# Side-chain recognition between a minibinder and a PilZ domain protein

The target is a PilZ domain-containing protein from Gammaproteobacteria. Its binding site consists largely of loops, with contributions from neighbouring strands and helices, and mixes hydrophobic patches with polar and charged residues.

Target sequence: MLDYAEKRDFVRMEMDCPARFRISGQPQLATGIVRNLSSSGLLLEFDQELATGTELALEILPGKSITPPFAAILSVIRSSPMEHANFSIACAIERILGEKDTGPDFP

Starting minibinder, 92 residues: MSKKPELFAFFGGFKSVEDFEKKVKSLPQDLREKIKKFLGEKNITIKFVKKEEDEEIINYIYDITSSKGNKYTLIISFSKKVNSALVFIKKN

This is the structural model for those sequences.
Amino acid sequence: MLDYAEKRDFVRMEMDCPARFRISGQPQLATGIVRNLSSSGLLLEFDQELATGTELALEILPGKSITPPFAAILSVIRSSPMEHANFSIACAIERILGEKDTGPDFP
Amino acid sequence: MSKKPELFAFFGGFKSVEDFEKKVKSLPQDLREKIKKFLGEKNITIKFVKKEEDEEIINYIYDITSSKGNKYTLIISFSKKVNSALVFIKKN
Repeated sequence: MLDYAEKRDFVRMEMDCPARFRISGQPQLATGIVRNLSSSGLLLEFDQELATGTELALEILPGKSITPPFAAILSVIRSSPMEHANFSIACAIERILGEKDTGPDFP
Repeated sequence: MSKKPELFAFFGGFKSVEDFEKKVKSLPQDLREKIKKFLGEKNITIKFVKKEEDEEIINYIYDITSSKGNKYTLIISFSKKVNSALVFIKKN
């Protein structure tokens, strides 16, 4: 991925939003914190390293009840270690899911 | 003193950049009542500020001013790869 100065001006919205997600092929529901979001990707903080190319099904719960939860299929671009044994996981958005694509048990 | 932005809405299933460009023209007006409810504002004015674009993303940026004098930024951010848009609002 090319590093453009406009990329920083093109809005990665900083946030501290809890997220629920499933790693493809694993039944366990995981939790993490989304630290930023753009229309093409997000940064997920989690307590495990994830391999490049790992697919995630992820839901960010909105702060206000009138907004539906953001739901998407992501792929891991990279994991970088950070403080307190956590990892900063850069994810690409592969597809944004609507209500028809998600049931009550999603992700 | 900016506030953290909030994800207000999202839209998938655009056919192309051109399809997005056609539909984005009316989107602020179409969202106006929902924006008022989301912000708890009785009356708002939405004014186009600018379009920004790089290889991956197109952003449409608007100023929102309420009748009470509160100011917000509305950002409609489209991904060319995903053919989807996220709509953010932040309080200024």

All structures and binding effects described here are computed, not measured in a laboratory.

The starting binder meets the target mainly through its strands. Binder Pro5, Ile75 and Phe88 gather around target Met13, while binder Leu86 lies against target Leu37, Ser39 and Phe70. Binder Ser77 hydrogen-bonds to target Ser39, and binder Lys4 forms a salt bridge with target Asp16. Each candidate carries substitutions in the binder and is compared with the baseline, the best design up to that point.

## Around target Ser39 and Met13

Gly12Asp/Glu56Arg/Ser79Gly merits attention because it improves predicted binding. Binder Ser79 rests against target Ser39 and Ser40, whereas Gly79 makes a backbone hydrogen bond to Ser39, as binder Phe78 now does too. Removing the side chain may let the strand approach more closely. Binder Arg56 gains a hydrogen bond to target Ser40, although binder Asp12 sits near the like charge of target Asp101. The credit cannot be divided, and all three substitutions enter the baseline.

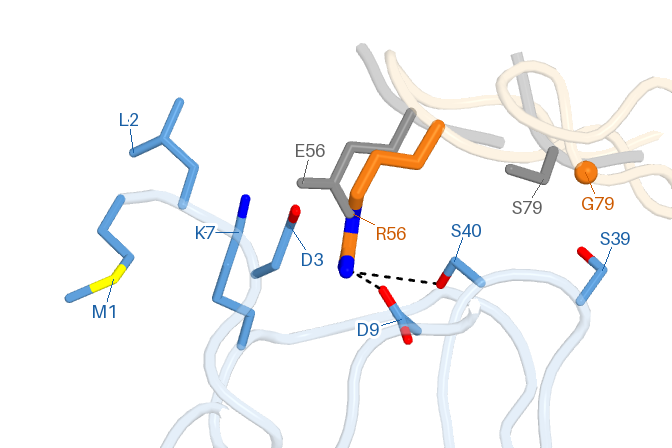
Glu56Arg and Ser79Gly near target Lys7, Asp9, Ser39 and Ser40, with old side chains in gray, new ones in orange and target residues in blue. These views use one predicted model apiece and draw its polar contacts as dashes; only those that persist from model to model count as bonds in the text.

Phe88His has this predicted consequence for complex formation: a large loss. Binder Phe88 covers target Met13 and Leu37, and with histidine no reliable bound arrangement emerges. The smaller, more polar ring probably suits this hydrophobic patch poorly, and phenylalanine stays.

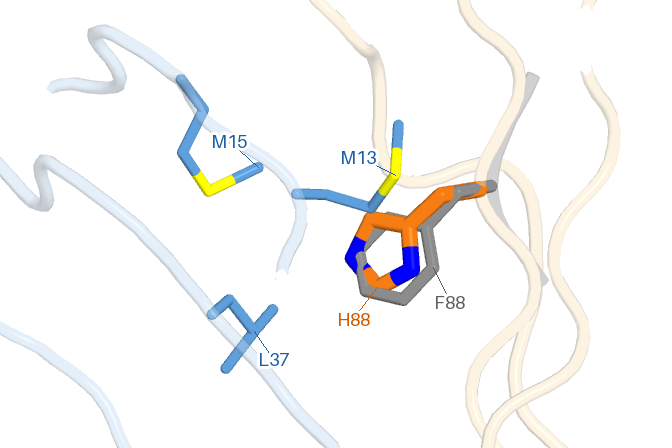
Phe88His beside target Met13, Met15 and Leu37.

Phe38Asp/Ile75Leu/Phe78Leu is expected to leave the binder holding the target about as tightly. Binder Leu75 keeps isoleucine's contact with target Met13 but loses target Val11, and binder Asp38 only grazes target Ser65, where the ring packed. The hydrogen bond from binder position 78 to target Ser39 survives, as befits a backbone interaction. The baseline is unchanged.

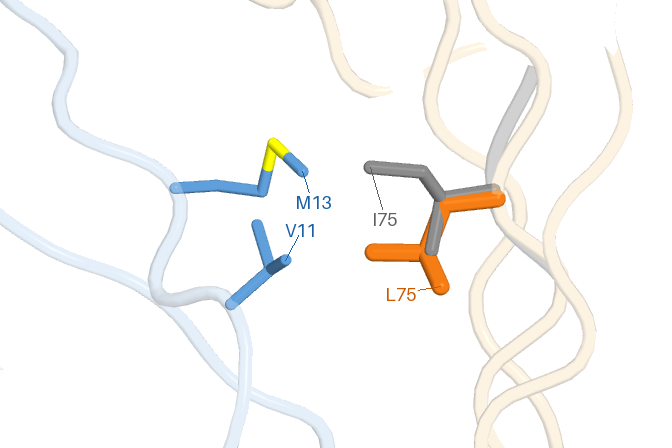
Ile75Leu beside target Val11 and Met13.

Gly79Thr counts, in the predictions, as a heavy setback for binding. Glycine offers its backbone to target Ser39, but the threonine candidate cannot be placed with confidence and is set aside. Since the starting design accommodates serine here, the likely difficulty is threonine's extra, branched bulk.

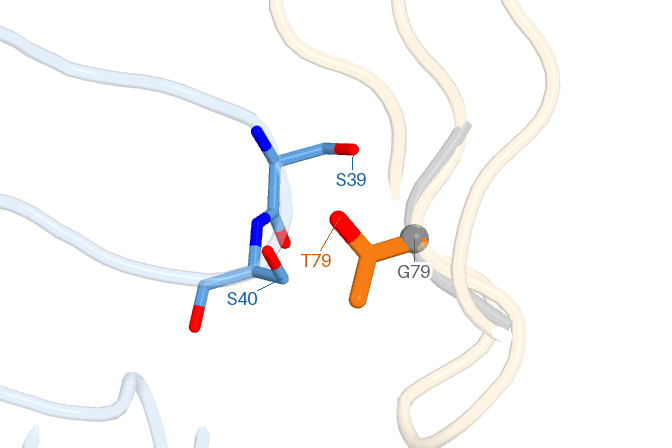
Gly79Thr laid onto the baseline's pose, with target Ser39 and Ser40.

When Arg56Asp is introduced, the modelled complex is about as stable as before. The hydrogen bond to target Ser40 dwindles to a glancing contact. Tolerance of a charge reversal suggests that arginine contributes little in this setting, though it remains in the baseline.

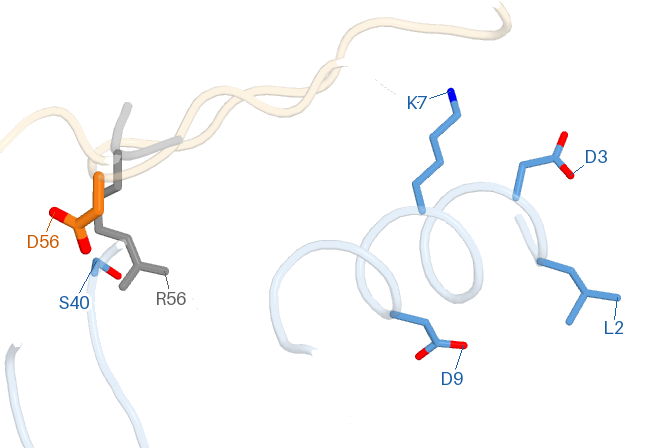
Arg56Asp near target Lys7, Asp9 and Ser40.

## Target Ile96 and the wider hydrophobic surface

Asp54Leu/Asn59Met/Ser84Val is of interest because it severely impairs predicted binding. In the baseline, these positions touch target Phe10, Val11 and Ile96, respectively. The candidate has no dependable bound structure, so the loss cannot be traced to one substitution, and none is kept.

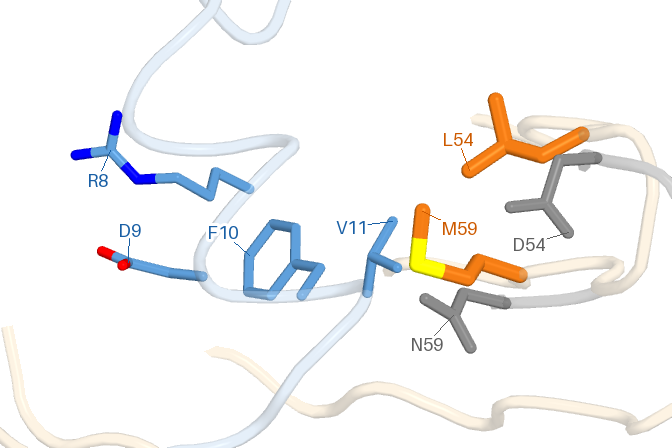
Asn59Met and Asp54Leu near target Arg8, Asp9, Phe10 and Val11.

For Phe8Met/Asp12Val/Phe88Tyr, the computed effect on complex formation is negligible. Binder Val12 trades proximity to target Asp101 for packing against target Ile96, and binder Met8 loses contacts that were already faint. Binder Tyr88 still meets target Met13 but no longer Leu37. A large aromatic ring thus seems acceptable here, although opposing effects could be cancelling. The baseline stands.

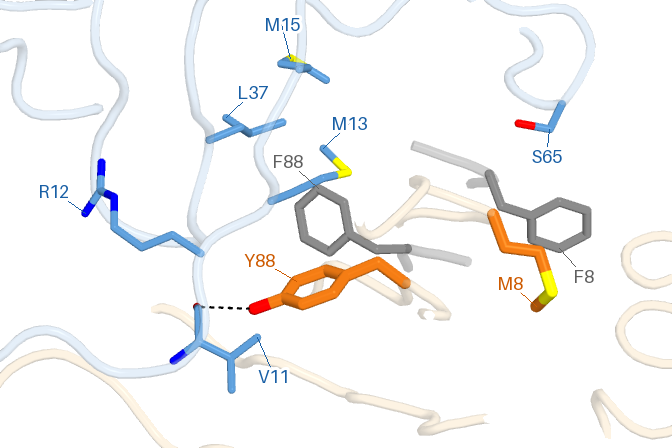
Phe88Tyr and Phe8Met with target Met13, Met15, Leu37 and Ser65.

Phe10Val probably leaves the binder attached more tightly, according to the prediction. The binder's phenylalanine lies against target Phe70 and Ile96, whereas valine merely brushes target Pro68 and Ile96. The contacts do not explain this gain. Val10 is carried forward.

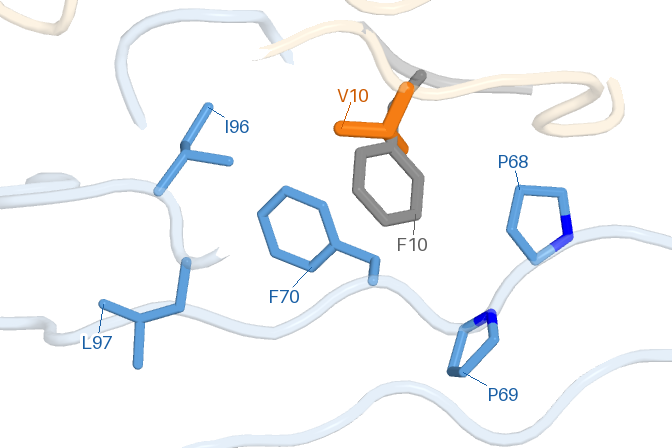
Binder Phe10Val near target Pro68, Phe70 and Ile96.

Glu52Val/Ser84Ile/Phe88Asp rates as a major loss in predicted binding and is not adopted. The original residues contact target Phe10, Ile96 and the Met13–Leu37 patch, respectively, and their replacements yield no trustworthy model of the complex. Burying aspartate against that patch would plausibly be costly, but the other substitutions may also contribute.

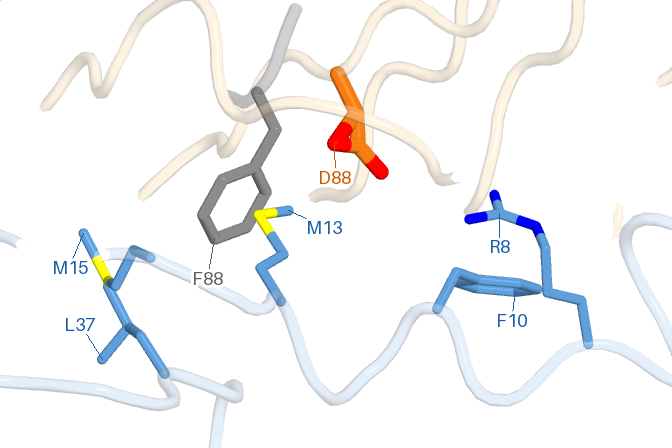
Phe88Asp with target Met13, Met15 and Leu37.

With Asp12Ile/Phe38Leu/Ser84Ile in place, the complex is predicted to be far weaker. The binder shifts on the target, its residue 38 loses target Ser65 and Thr67, and its Ile12 finds no stable partner. Binder Ile84 still touches target Ile96, as serine does. Each candidate so far with a branched residue at position 84 fares very poorly, which suggests crowding, although none isolates that change. The baseline is retained.

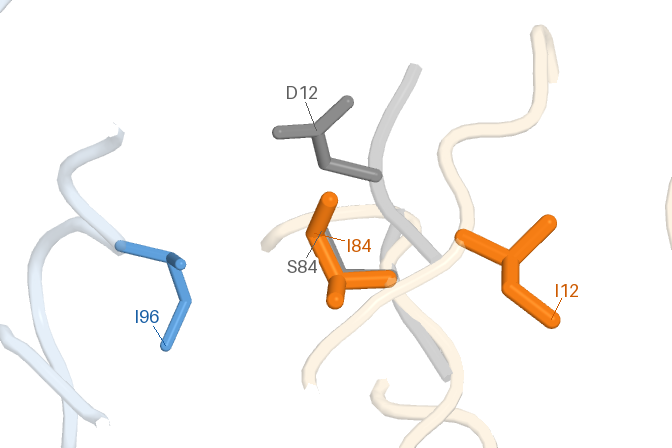
Asp12Ile and Ser84Ile near target Ile96, with the old binder laid onto the new pose.

## The target's serine loop and Pro68

Ile57Glu deserves a look because it improves predicted binding. Isoleucine simply rests against target Ser39 and Ser40. Glutamate packs against target Phe10 and Ser40, and hydrogen-bonds to target Ser38, Ser40 and the Ser40 backbone. Serine hydroxyls and backbone amides are good donors for a carboxylate, which probably accounts for the gain. Glu57 joins the baseline.

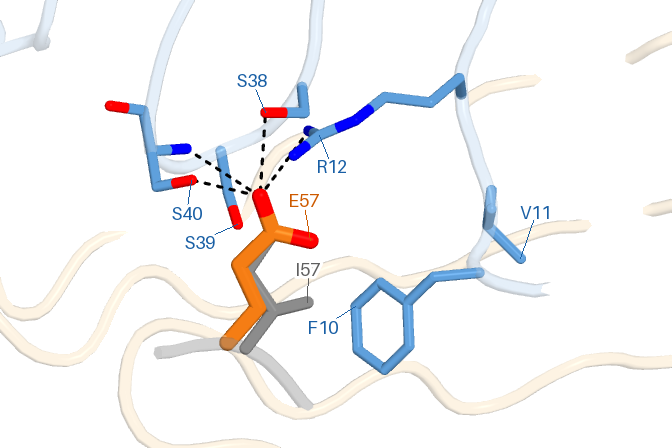
Ile57Glu beside target Phe10, Ser38, Ser39 and Ser40.

Ala9Glu has this computed consequence for complex formation: essentially no difference. Both side chains only skim target Pro68, so the added charge apparently finds little to engage. Alanine stays.

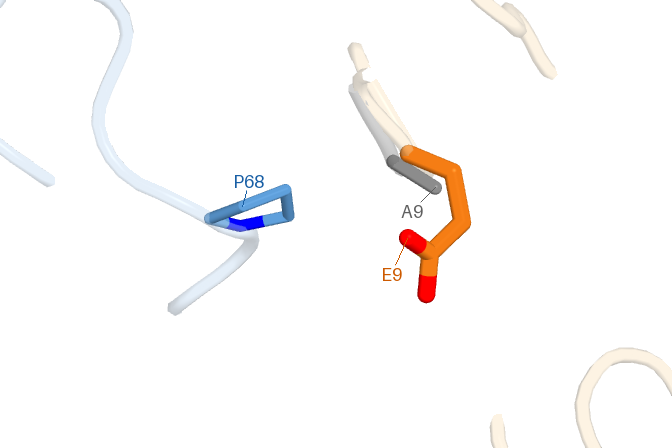
Ala9Glu near target Pro68.

## The target's N-terminal segment

Asp54Glu is expected to leave the binder holding the target less tightly. Binder Asp54 now forms a salt bridge with target Lys7 and lies against target Phe10, while glutamate makes no lasting contact. The charge is the same, so the extra methylene presumably misplaces the carboxylate. Aspartate is kept.

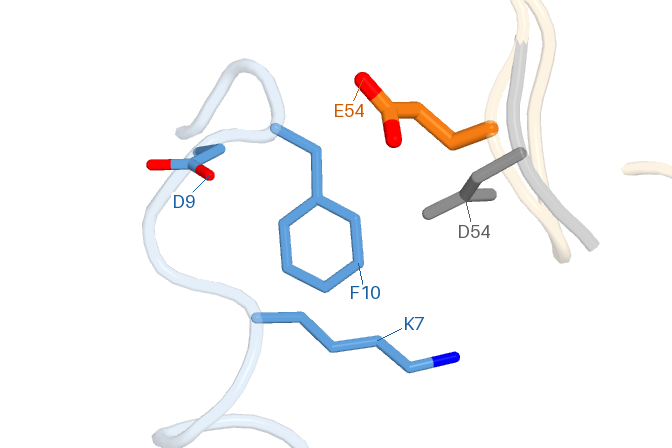
Asp54Glu with target Lys7, Asp9 and Phe10.

Asp54Ala counts as a setback for predicted binding and is also set aside. Alanine touches target Asp9 but cannot pair with target Lys7, and binder Glu57 loses its hydrogen bond to target Ser38. Together with the glutamate result, this suggests that both charge and reach matter at binder position 54.

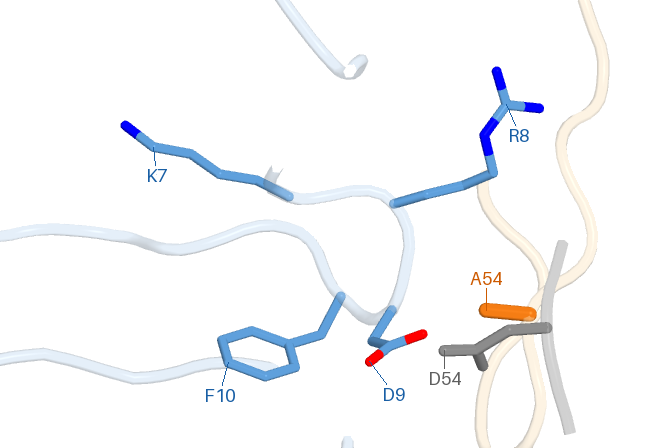
Asp54Ala with target Lys7, Arg8, Asp9 and Phe10.

When Ile61Val is introduced, the computed strength of the complex hardly changes. The shorter side chain draws back from target Val11, and binder Glu57 loses its bond to the backbone of target Ser40. These changes appear tolerable, but isoleucine remains.

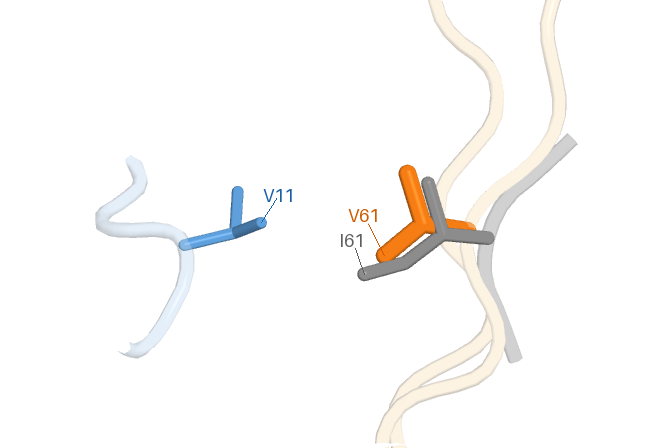
Ile61Val beside target Val11.

Glu53Val/Asp54Trp/Arg56Gln merits attention because it impairs predicted binding. Binder Trp54 reaches target Val11 but gives up the salt bridge to target Lys7. Binder Arg56, which in this baseline hydrogen-bonds to target Tyr4 and lies along Tyr4 and Lys7, becomes a glutamine that scarcely meets target Ser40. Binder position 53 loses a faint contact with target Phe10. Removing Asp54 could be enough to explain the result, though its share is not isolated. The baseline holds.

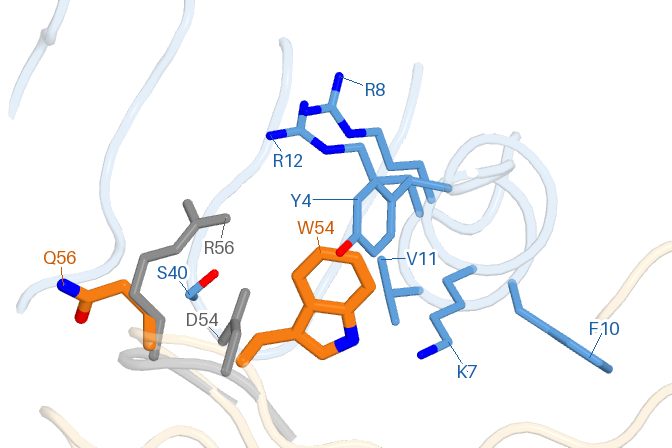
Arg56Gln and Asp54Trp near target Tyr4, Lys7, Phe10, Val11 and Ser40.

For Arg56Trp, the predicted effect on complex formation is close to none. Tryptophan leans on target Arg8 instead of Tyr4 and Lys7. Like the earlier aspartate, it points to a permissive position, and arginine is retained.

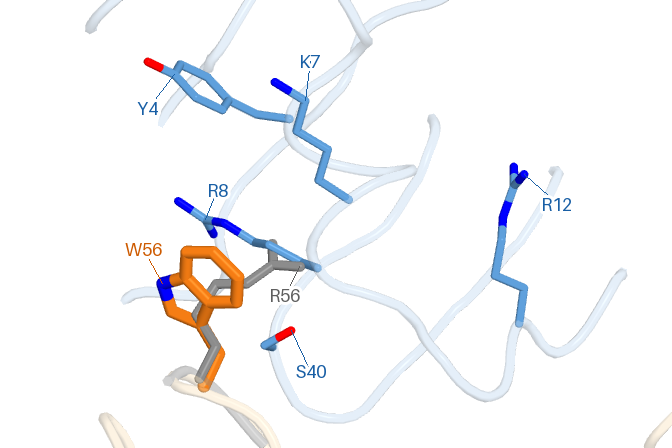
Arg56Trp with target Tyr4, Lys7 and Arg8.

Phe8Val/Glu52Trp/Ser77Tyr probably loosens the binder's hold, as modelled. Binder Tyr77 exchanges serine's hydrogen bond to target Ser39 for one to the backbone of target Phe10, and packs against target Val11, Met13 and Ser38. However, binder residue 52 loses target Phe10, and binder Glu57 loses packing and a hydrogen bond at target Ser40. Binder position 8 stays marginal. The new contacts may not repay the disturbance to the polar network, and none of the substitutions is kept.

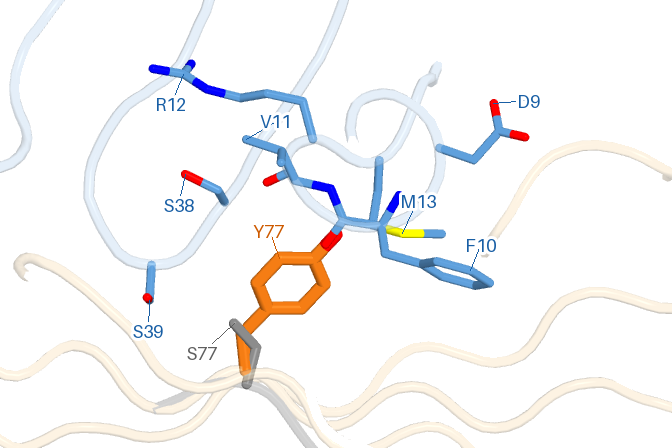
Ser77Tyr among target Phe10, Val11, Met13, Ser38 and Ser39.

## The interface as a whole

The best design is the baseline reached with Ile57Glu. It carries Phe10Val/Gly12Asp/Glu56Arg/Ile57Glu/Ser79Gly, has a confidently modelled interface, and is predicted to bind far better than the start.

Final sequence: MSKKPELFAVFDGFKSVEDFEKKVKSLPQDLREKIKKFLGEKNITIKFVKKEEDEREINYIYDITSSKGNKYTLIISFGKKVNSALVFIKKN

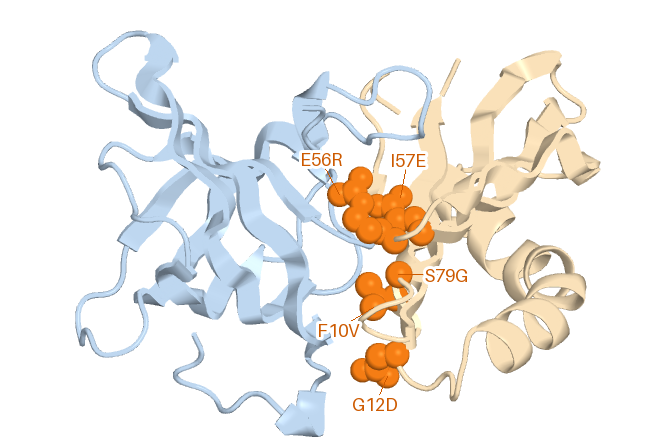
The final complex, with the target in pale blue, the binder in pale orange and side chains that differ from the start as orange spheres.

The predictions favor a close polar fit to the target loop from Ser38 to Ser40. The binder supplies it with glutamate at position 57, serine at 77, and backbone hydrogen bonds from residue 78 and a glycine at 79. They also favor aspartate at binder position 54, opposite target Lys7, and a large aromatic ring at 88, over target Met13 and Leu37. Valine is preferred to phenylalanine at binder position 10, for reasons that remain unclear, while positions 9, 56 and 61 tolerate the single substitutions tried.

The predictions disfavor threonine at binder position 79, histidine and probably aspartate at 88, and either lengthening or removing the acid at 54. On less direct evidence, they also favor keeping binder position 84 small and unbranched where it faces target Ile96.